Biochemist: What are the two sequences?

Structural biologist: The target is the Streptomyces protein RacP, possibly just one domain of it: MARRAGLPAHVHGEAVRKALQEARPAGLSLKQLCQATKRSPSQVWTGLRFLRKVAVKEGLPPVTYNRQDGFQLSENSEVWIAYERAIFETELHRITNVITGIVAPHAKKAPQDEWVRLVLDQLGGVKATLEVLSRMER

The starting design is an 84-residue minibinder: MVEILKEEAKRNTKLNKPLAKAKPITVEDRVEVYKQAVQFLSALIEVLERKAKKADEEKRKAVRILIKELKKLKRIFEGFLKRR

Predicted complex (target, then binder):
């Protein structure tokens, strides 16, 4: 048996999803997920990453996280808003890194390139939108 | 370089000033913002893809990284719009 190659991510994802579904409306900590699924932390994280990928792609209720409640398949708007803010904060950092690390150096090398200046302007708009969304109220 | 970034941020702040200065976003308001973000990102990606075709190798590589990140962000907004 090729057990050391690991099980497919969707197998761990389904186990984690079932545990979260049974716990609803409550959440589960990482430790509680390990106990409920009889899986290692590594296997539970593999499952969580799969569910988060599928939820965004499929438009399903996301697996959200906060310190008080843990991981949840939540339809509670307060939990979803908190999850969305955290995602936007992460994306704000990503776009900021793209601006400073990739786009700005090209703008320095070709300051007269109008399309580079246009790109910087548009990315600034994306950044500003993410700043607002990362601070949106409950 | 920092000065160039500050200047572009000023322009973008002015362009997005109504959104940034608006009242706190409600649940319903954020859905409209997500829809507009998808439309905006779609248009920006299209422009960048056209520009990438005409760019030299170094610029094309940089633009492809940017497009990848923008597509990821677009998918995030699209996912949040598809709530069950």

Biochemist: Where do they meet?

Structural biologist: The binder's three helices lie against a largely helical surface, mainly from target W80 onward, that mixes hydrophobic and charged side chains. All structures and binding changes here are computed, with no measurement to confirm them. Each mutant is compared with the template, the best design so far.

Biochemist: What happens with F80K and K82H, late in binder helix 3?

Structural biologist: They are predicted to diminish binding greatly. F80 rests on target E84, I87 and F88, and K82 hydrogen-bonds to the backbone of target K57. The mutant cannot be placed reliably, but lysine probably suits that partly hydrophobic patch poorly.

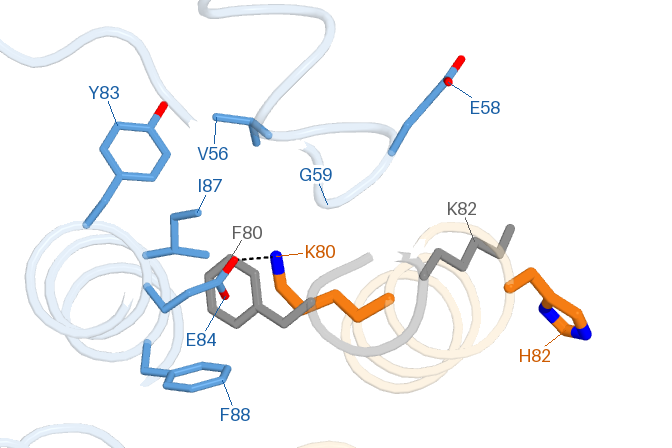
F80K and K82H near target G59, E84, I87 and F88, with old side chains gray, new ones orange and target residues blue. Here and below, any dashes link polar atoms that lie close in one sampled model; the text counts only contacts that most of the models share.

Biochemist: And R30W in helix 2, with R84F at the binder's tail?

Structural biologist: Predicted affinity falls steeply, with no dependable pose. Binder R30 touches target I81 and M136 and forms a salt bridge with E84, which tryptophan cannot do. Binder R84 has no steady contact, so I suspect R30W more.

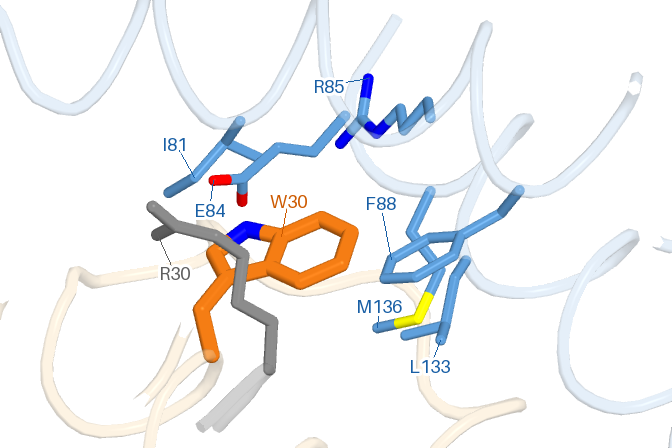
R30W beside target I81, E84 and M136.

Biochemist: What about K51S in helix 2, with F80N?

Structural biologist: That is predicted to be very damaging. K51 lies against target W115, and F80 covers target I87 and F88. The new arrangement is uncertain, but both replacements are small and polar, and presumably cover less.

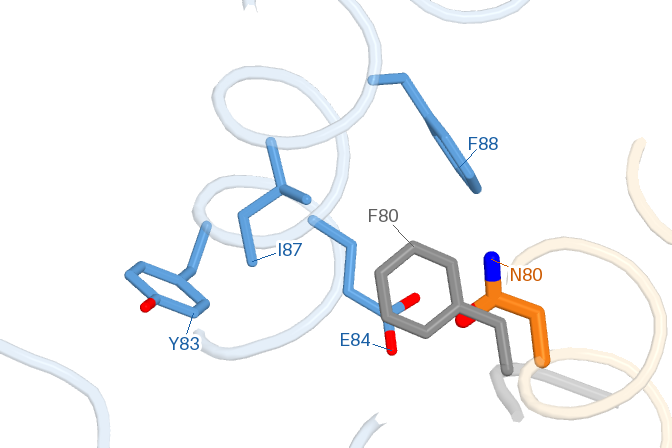
F80N facing target Y83, E84, I87 and F88.

Biochemist: How do F40L in helix 2 and I76N in helix 3 fare?

Structural biologist: They are expected to reduce affinity sharply. F40 meets target Q122 and V126, while I76 meets I87 and E91. No trustworthy pose emerges, though a polar amide plausibly makes a poor neighbor for I87.

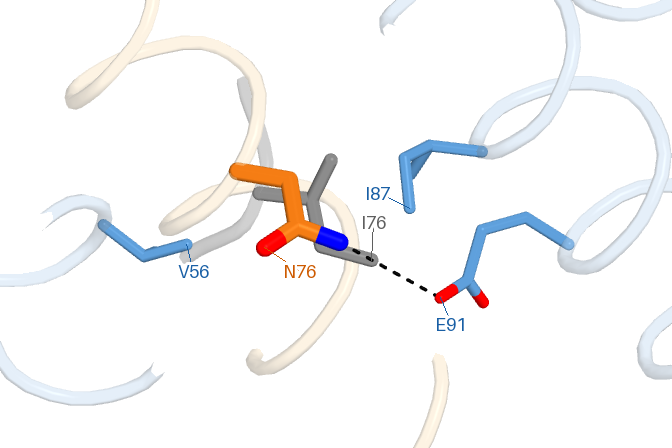
I76N near target V56, I87 and E91.

Biochemist: Suppose F40Q comes with L73R in helix 3?

Structural biologist: The pair is predicted to destabilize the complex severely, leaving its geometry unresolved. L73 sits against target E91 and L130. Arginine might pair with the glutamate, but would also bring charge toward the leucine. Losing the F40 ring may contribute too.

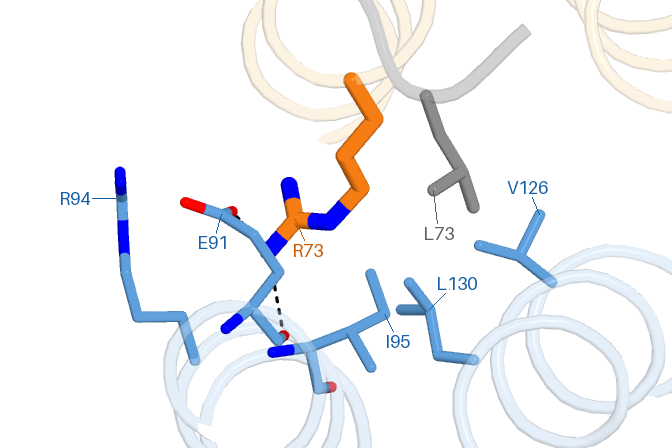
L73R among target E91, R94, I95 and L130.

Biochemist: What of I25L, in the loop before helix 2, with L73V?

Structural biologist: Predicted affinity falls a long way. I25 touches target V132, and valine has less reach than L73 toward target L130. Both mutations preserve hydrophobicity, so shape may matter, but there is no reliable pose to check.

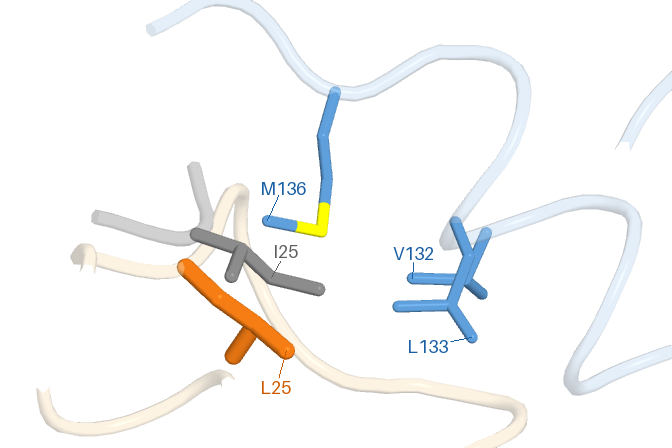
I25L next to target V132, L133 and M136.

Biochemist: And F40K with R83M, in the tail?

Structural biologist: They are predicted to diminish binding. K40 does not maintain the ring's contacts with target Q122 and V126, and binder L19 leaves target T129. M83 keeps arginine's contact with target W80 and adds G59, L60 and P61, apparently without compensating.

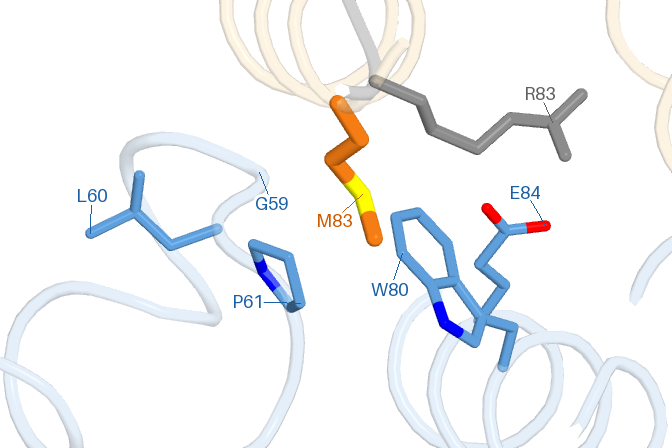
R83M beside target G59, L60, P61 and W80.

Biochemist: What do F40V and I76V do?

Structural biologist: They are expected to reduce affinity greatly. V40 only grazes target Q122, and V76 keeps target E91 but trades I87 for V56. Binder P24, V27 and K59 lose contacts too. Shortening both side chains probably loosens the fit.

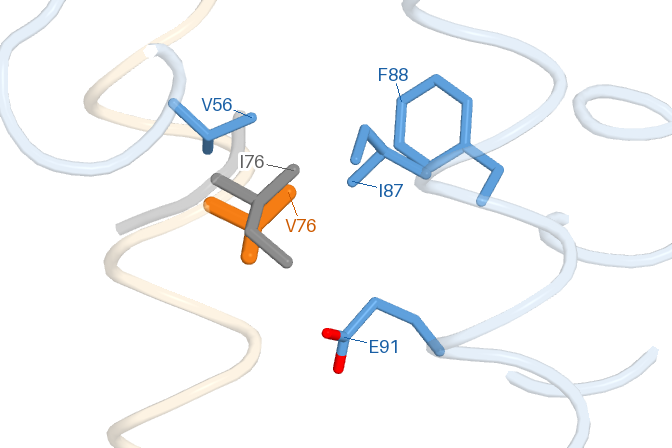
I76V near target V56, I87, F88 and E91.

Biochemist: How about K51R with K72R, in helix 3?

Structural biologist: Predicted affinity rises, and this becomes the template. R51 stays on target W115. K72 merely sits near the like-charged target R94, whereas R72 leans against it and forms a salt bridge with E91. Binder I25 and V27 also gain backbone hydrogen bonds to target E137. The bridge is a plausible cause, though neither mutation is isolated.

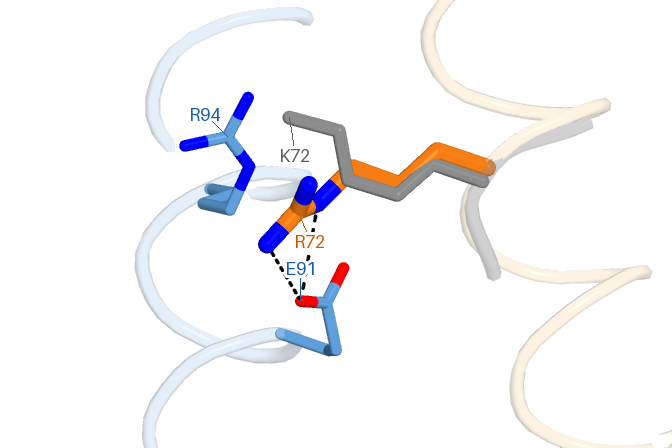
K72R alongside target E91 and R94.

Biochemist: What about F40R with L66I, in helix 3?

Structural biologist: They are predicted to be tolerated, with little net change, so the template stays. R40 finds no steady partner, and residue 66 moves from target L123 to I102. The binder shifts, and R51 gains a salt bridge to target E114, perhaps offsetting the losses. So the F40 ring seems dispensable in this setting.

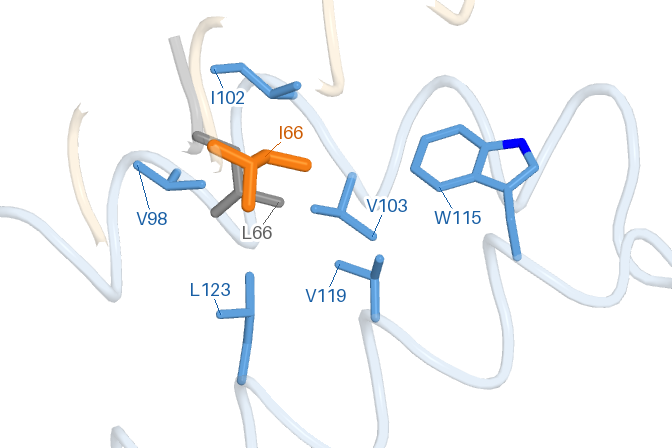
L66I among target V98, I102, V119 and L123.

Biochemist: And A62W with K82Q, both in helix 3?

Structural biologist: They are predicted to boost binding, and both carry forward. A62 just brushes target I102 and H106, whereas tryptophan spreads across I102, V103, H106, W115 and V116. K82 makes only glancing contacts in the template, and Q82 makes no steady ones. Filling that largely hydrophobic hollow is the likelier explanation.

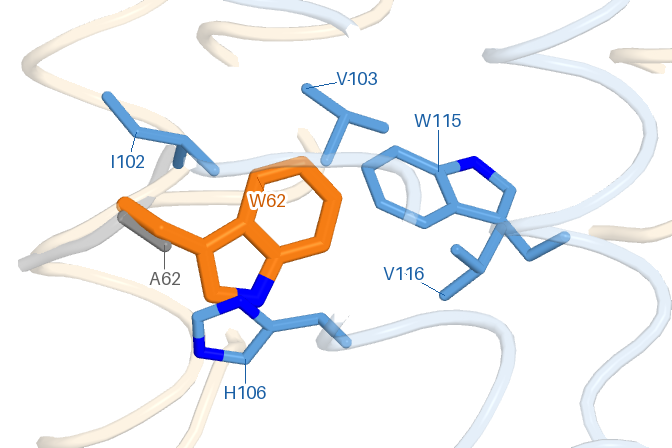
A62W with target I102, V103, H106, W115 and V116.

Biochemist: What comes of A9G in helix 1 and E69R in helix 3?

Structural biologist: That mutant is expected to reduce affinity. In the template, E69 forms a salt bridge with target R94 and touches V98. R69 bridges to target E91 instead, but puts positive charge beside R94. G9 loses a faint contact with target Q122 and may loosen its helix. The backbone bonds to target E137 also disappear.

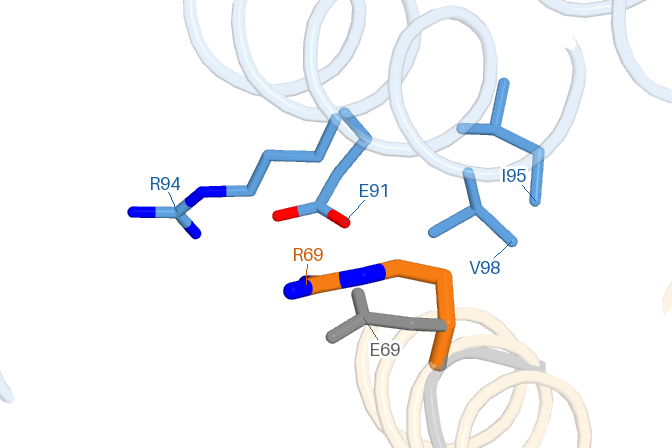
E69R near target E91, R94 and V98.

Biochemist: And P24I in the loop, with L48D in helix 2?

Structural biologist: They are predicted to be highly damaging. L48 nestles against target W115 and V119, while aspartate instead hydrogen-bonds to Q122 in a shifted pose. I24 retains little of proline's contact with target E137. Replacing a hydrophobic contact with a charge is probably costly.

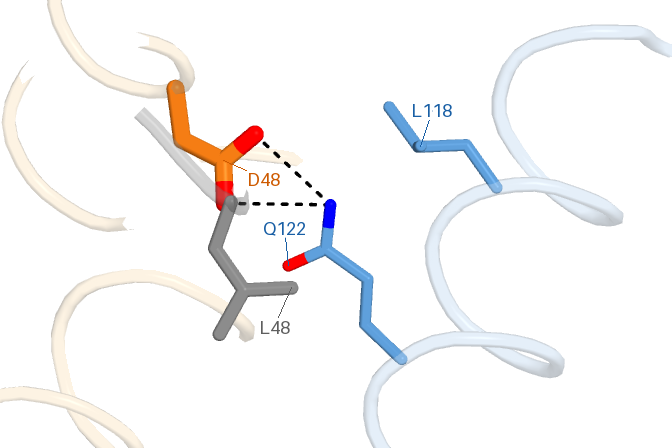
L48D near target L118 and Q122, with the old binder laid onto the new pose.

Biochemist: What about L5S in helix 1 and L44A in helix 2?

Structural biologist: Predicted affinity falls sharply. In the template, L5 touches target W115 and L118, and serine holds neither. A44 still meets target Q122, as leucine does, but the binder shifts and I25 and V27 lose contacts. The leucines may help hold it in position.

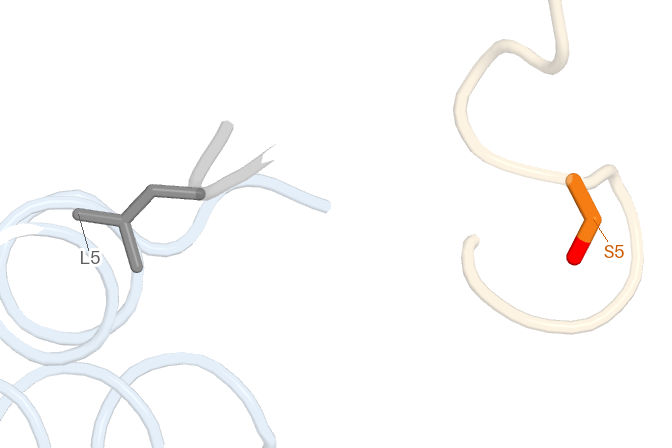
L5S, with the old binder laid onto the new pose and no target residue close enough to draw.

Biochemist: How do Y34F and R51Q, both in helix 2, turn out?

Structural biologist: They are predicted to destabilize the complex. F34 keeps the ring's contacts with target E84, F88 and L133, but lacks the hydroxyl that hydrogen-bonds to E84. Q51 still touches target W115, though without a positive charge to offer the aromatic ring. Either loss could matter.

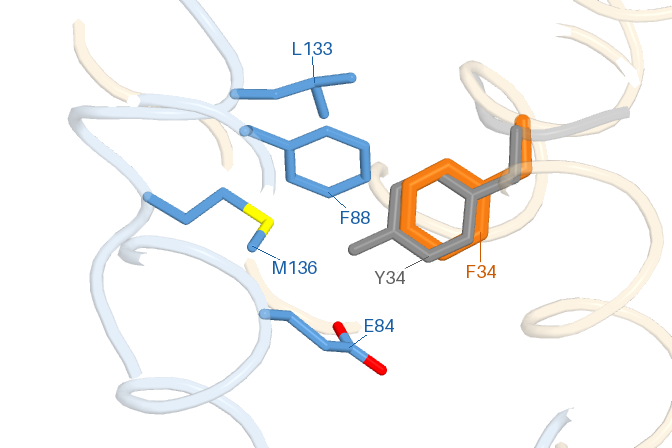
Y34F against target E84, F88 and L133.

Biochemist: And R30M with L44M?

Structural biologist: They are predicted to diminish binding substantially. M30 keeps target I81 and M136 and adds W80, while M44 adds target L123 to Q122. However, the salt bridge to target E84 and the backbone bonds to E137 are gone. Extra hydrophobic contact seemingly cannot replace them.

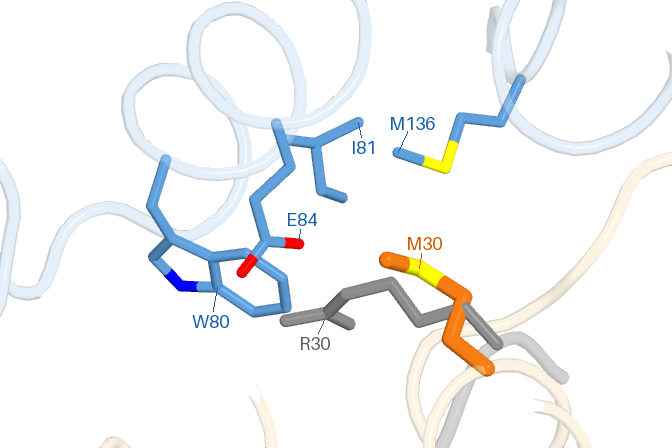
R30M among target W80, I81, E84 and M136.

Biochemist: What about E58L in helix 3, with R83Y?

Structural biologist: Predicted affinity is essentially unchanged, and the template stays. L58 loses a slight contact with target H106. Y83 gives up the template's salt bridge from R83 to target E84, but keeps W80, touches L60 and P61, and hydrogen-bonds to R17. The exchange may simply balance out.

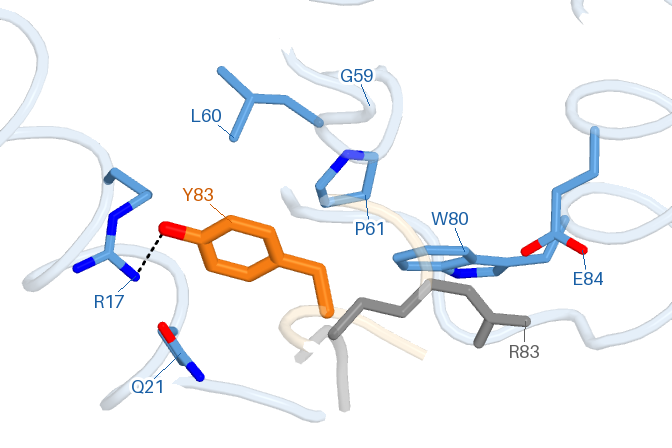
R83Y near target R17, L60, P61, W80 and E84.

Biochemist: Which design is best overall?

Structural biologist: The one with K51R, A62W, K72R and K82Q. It is predicted to bind far better than the starting design, with a confidently modelled interface: MVEILKEEAKRNTKLNKPLAKAKPITVEDRVEVYKQAVQFLSALIEVLERRAKKADEEKRKWVRILIKELKRLKRIFEGFLQRR

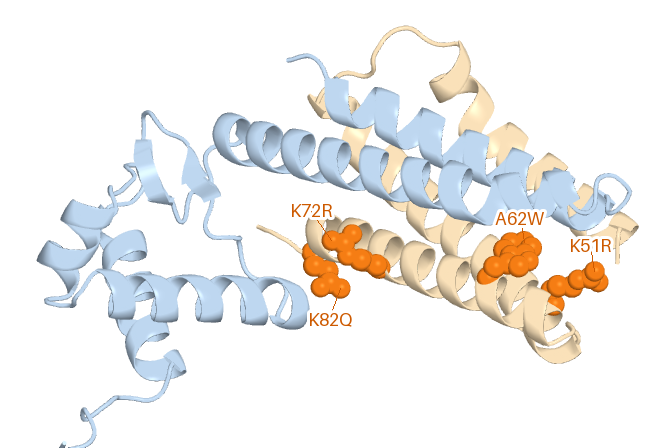
The whole final complex, with the target pale blue, the binder pale orange and side chains that differ from the start as orange spheres.

Biochemist: So what does this target want from a binder?

Structural biologist: The predictions favor well-fitted hydrophobic side chains with specific polar partners alongside, although paired mutations make each assignment an inference. Binder W62 fills the hollow by target I102 and W115, while L5, L48 and R51 also cover W115. Further along, L73, I76, F77 and F80 cover target I87, F88, L130 and L133.

Among polar contacts, the models favor binder R30 and Y34 toward target E84, R72 toward E91 and an acidic residue 69 toward R94. The loop around binder I25 meets target V132 and bonds to the E137 backbone. Binder positions 58, 82 and 83 look more adaptable, and F40 seems replaceable only in some settings.

The predictions argue against shrinking those hydrophobic side chains or making them polar, reversing the charge at 69, and giving up the bonds from R30 and Y34 to target E84.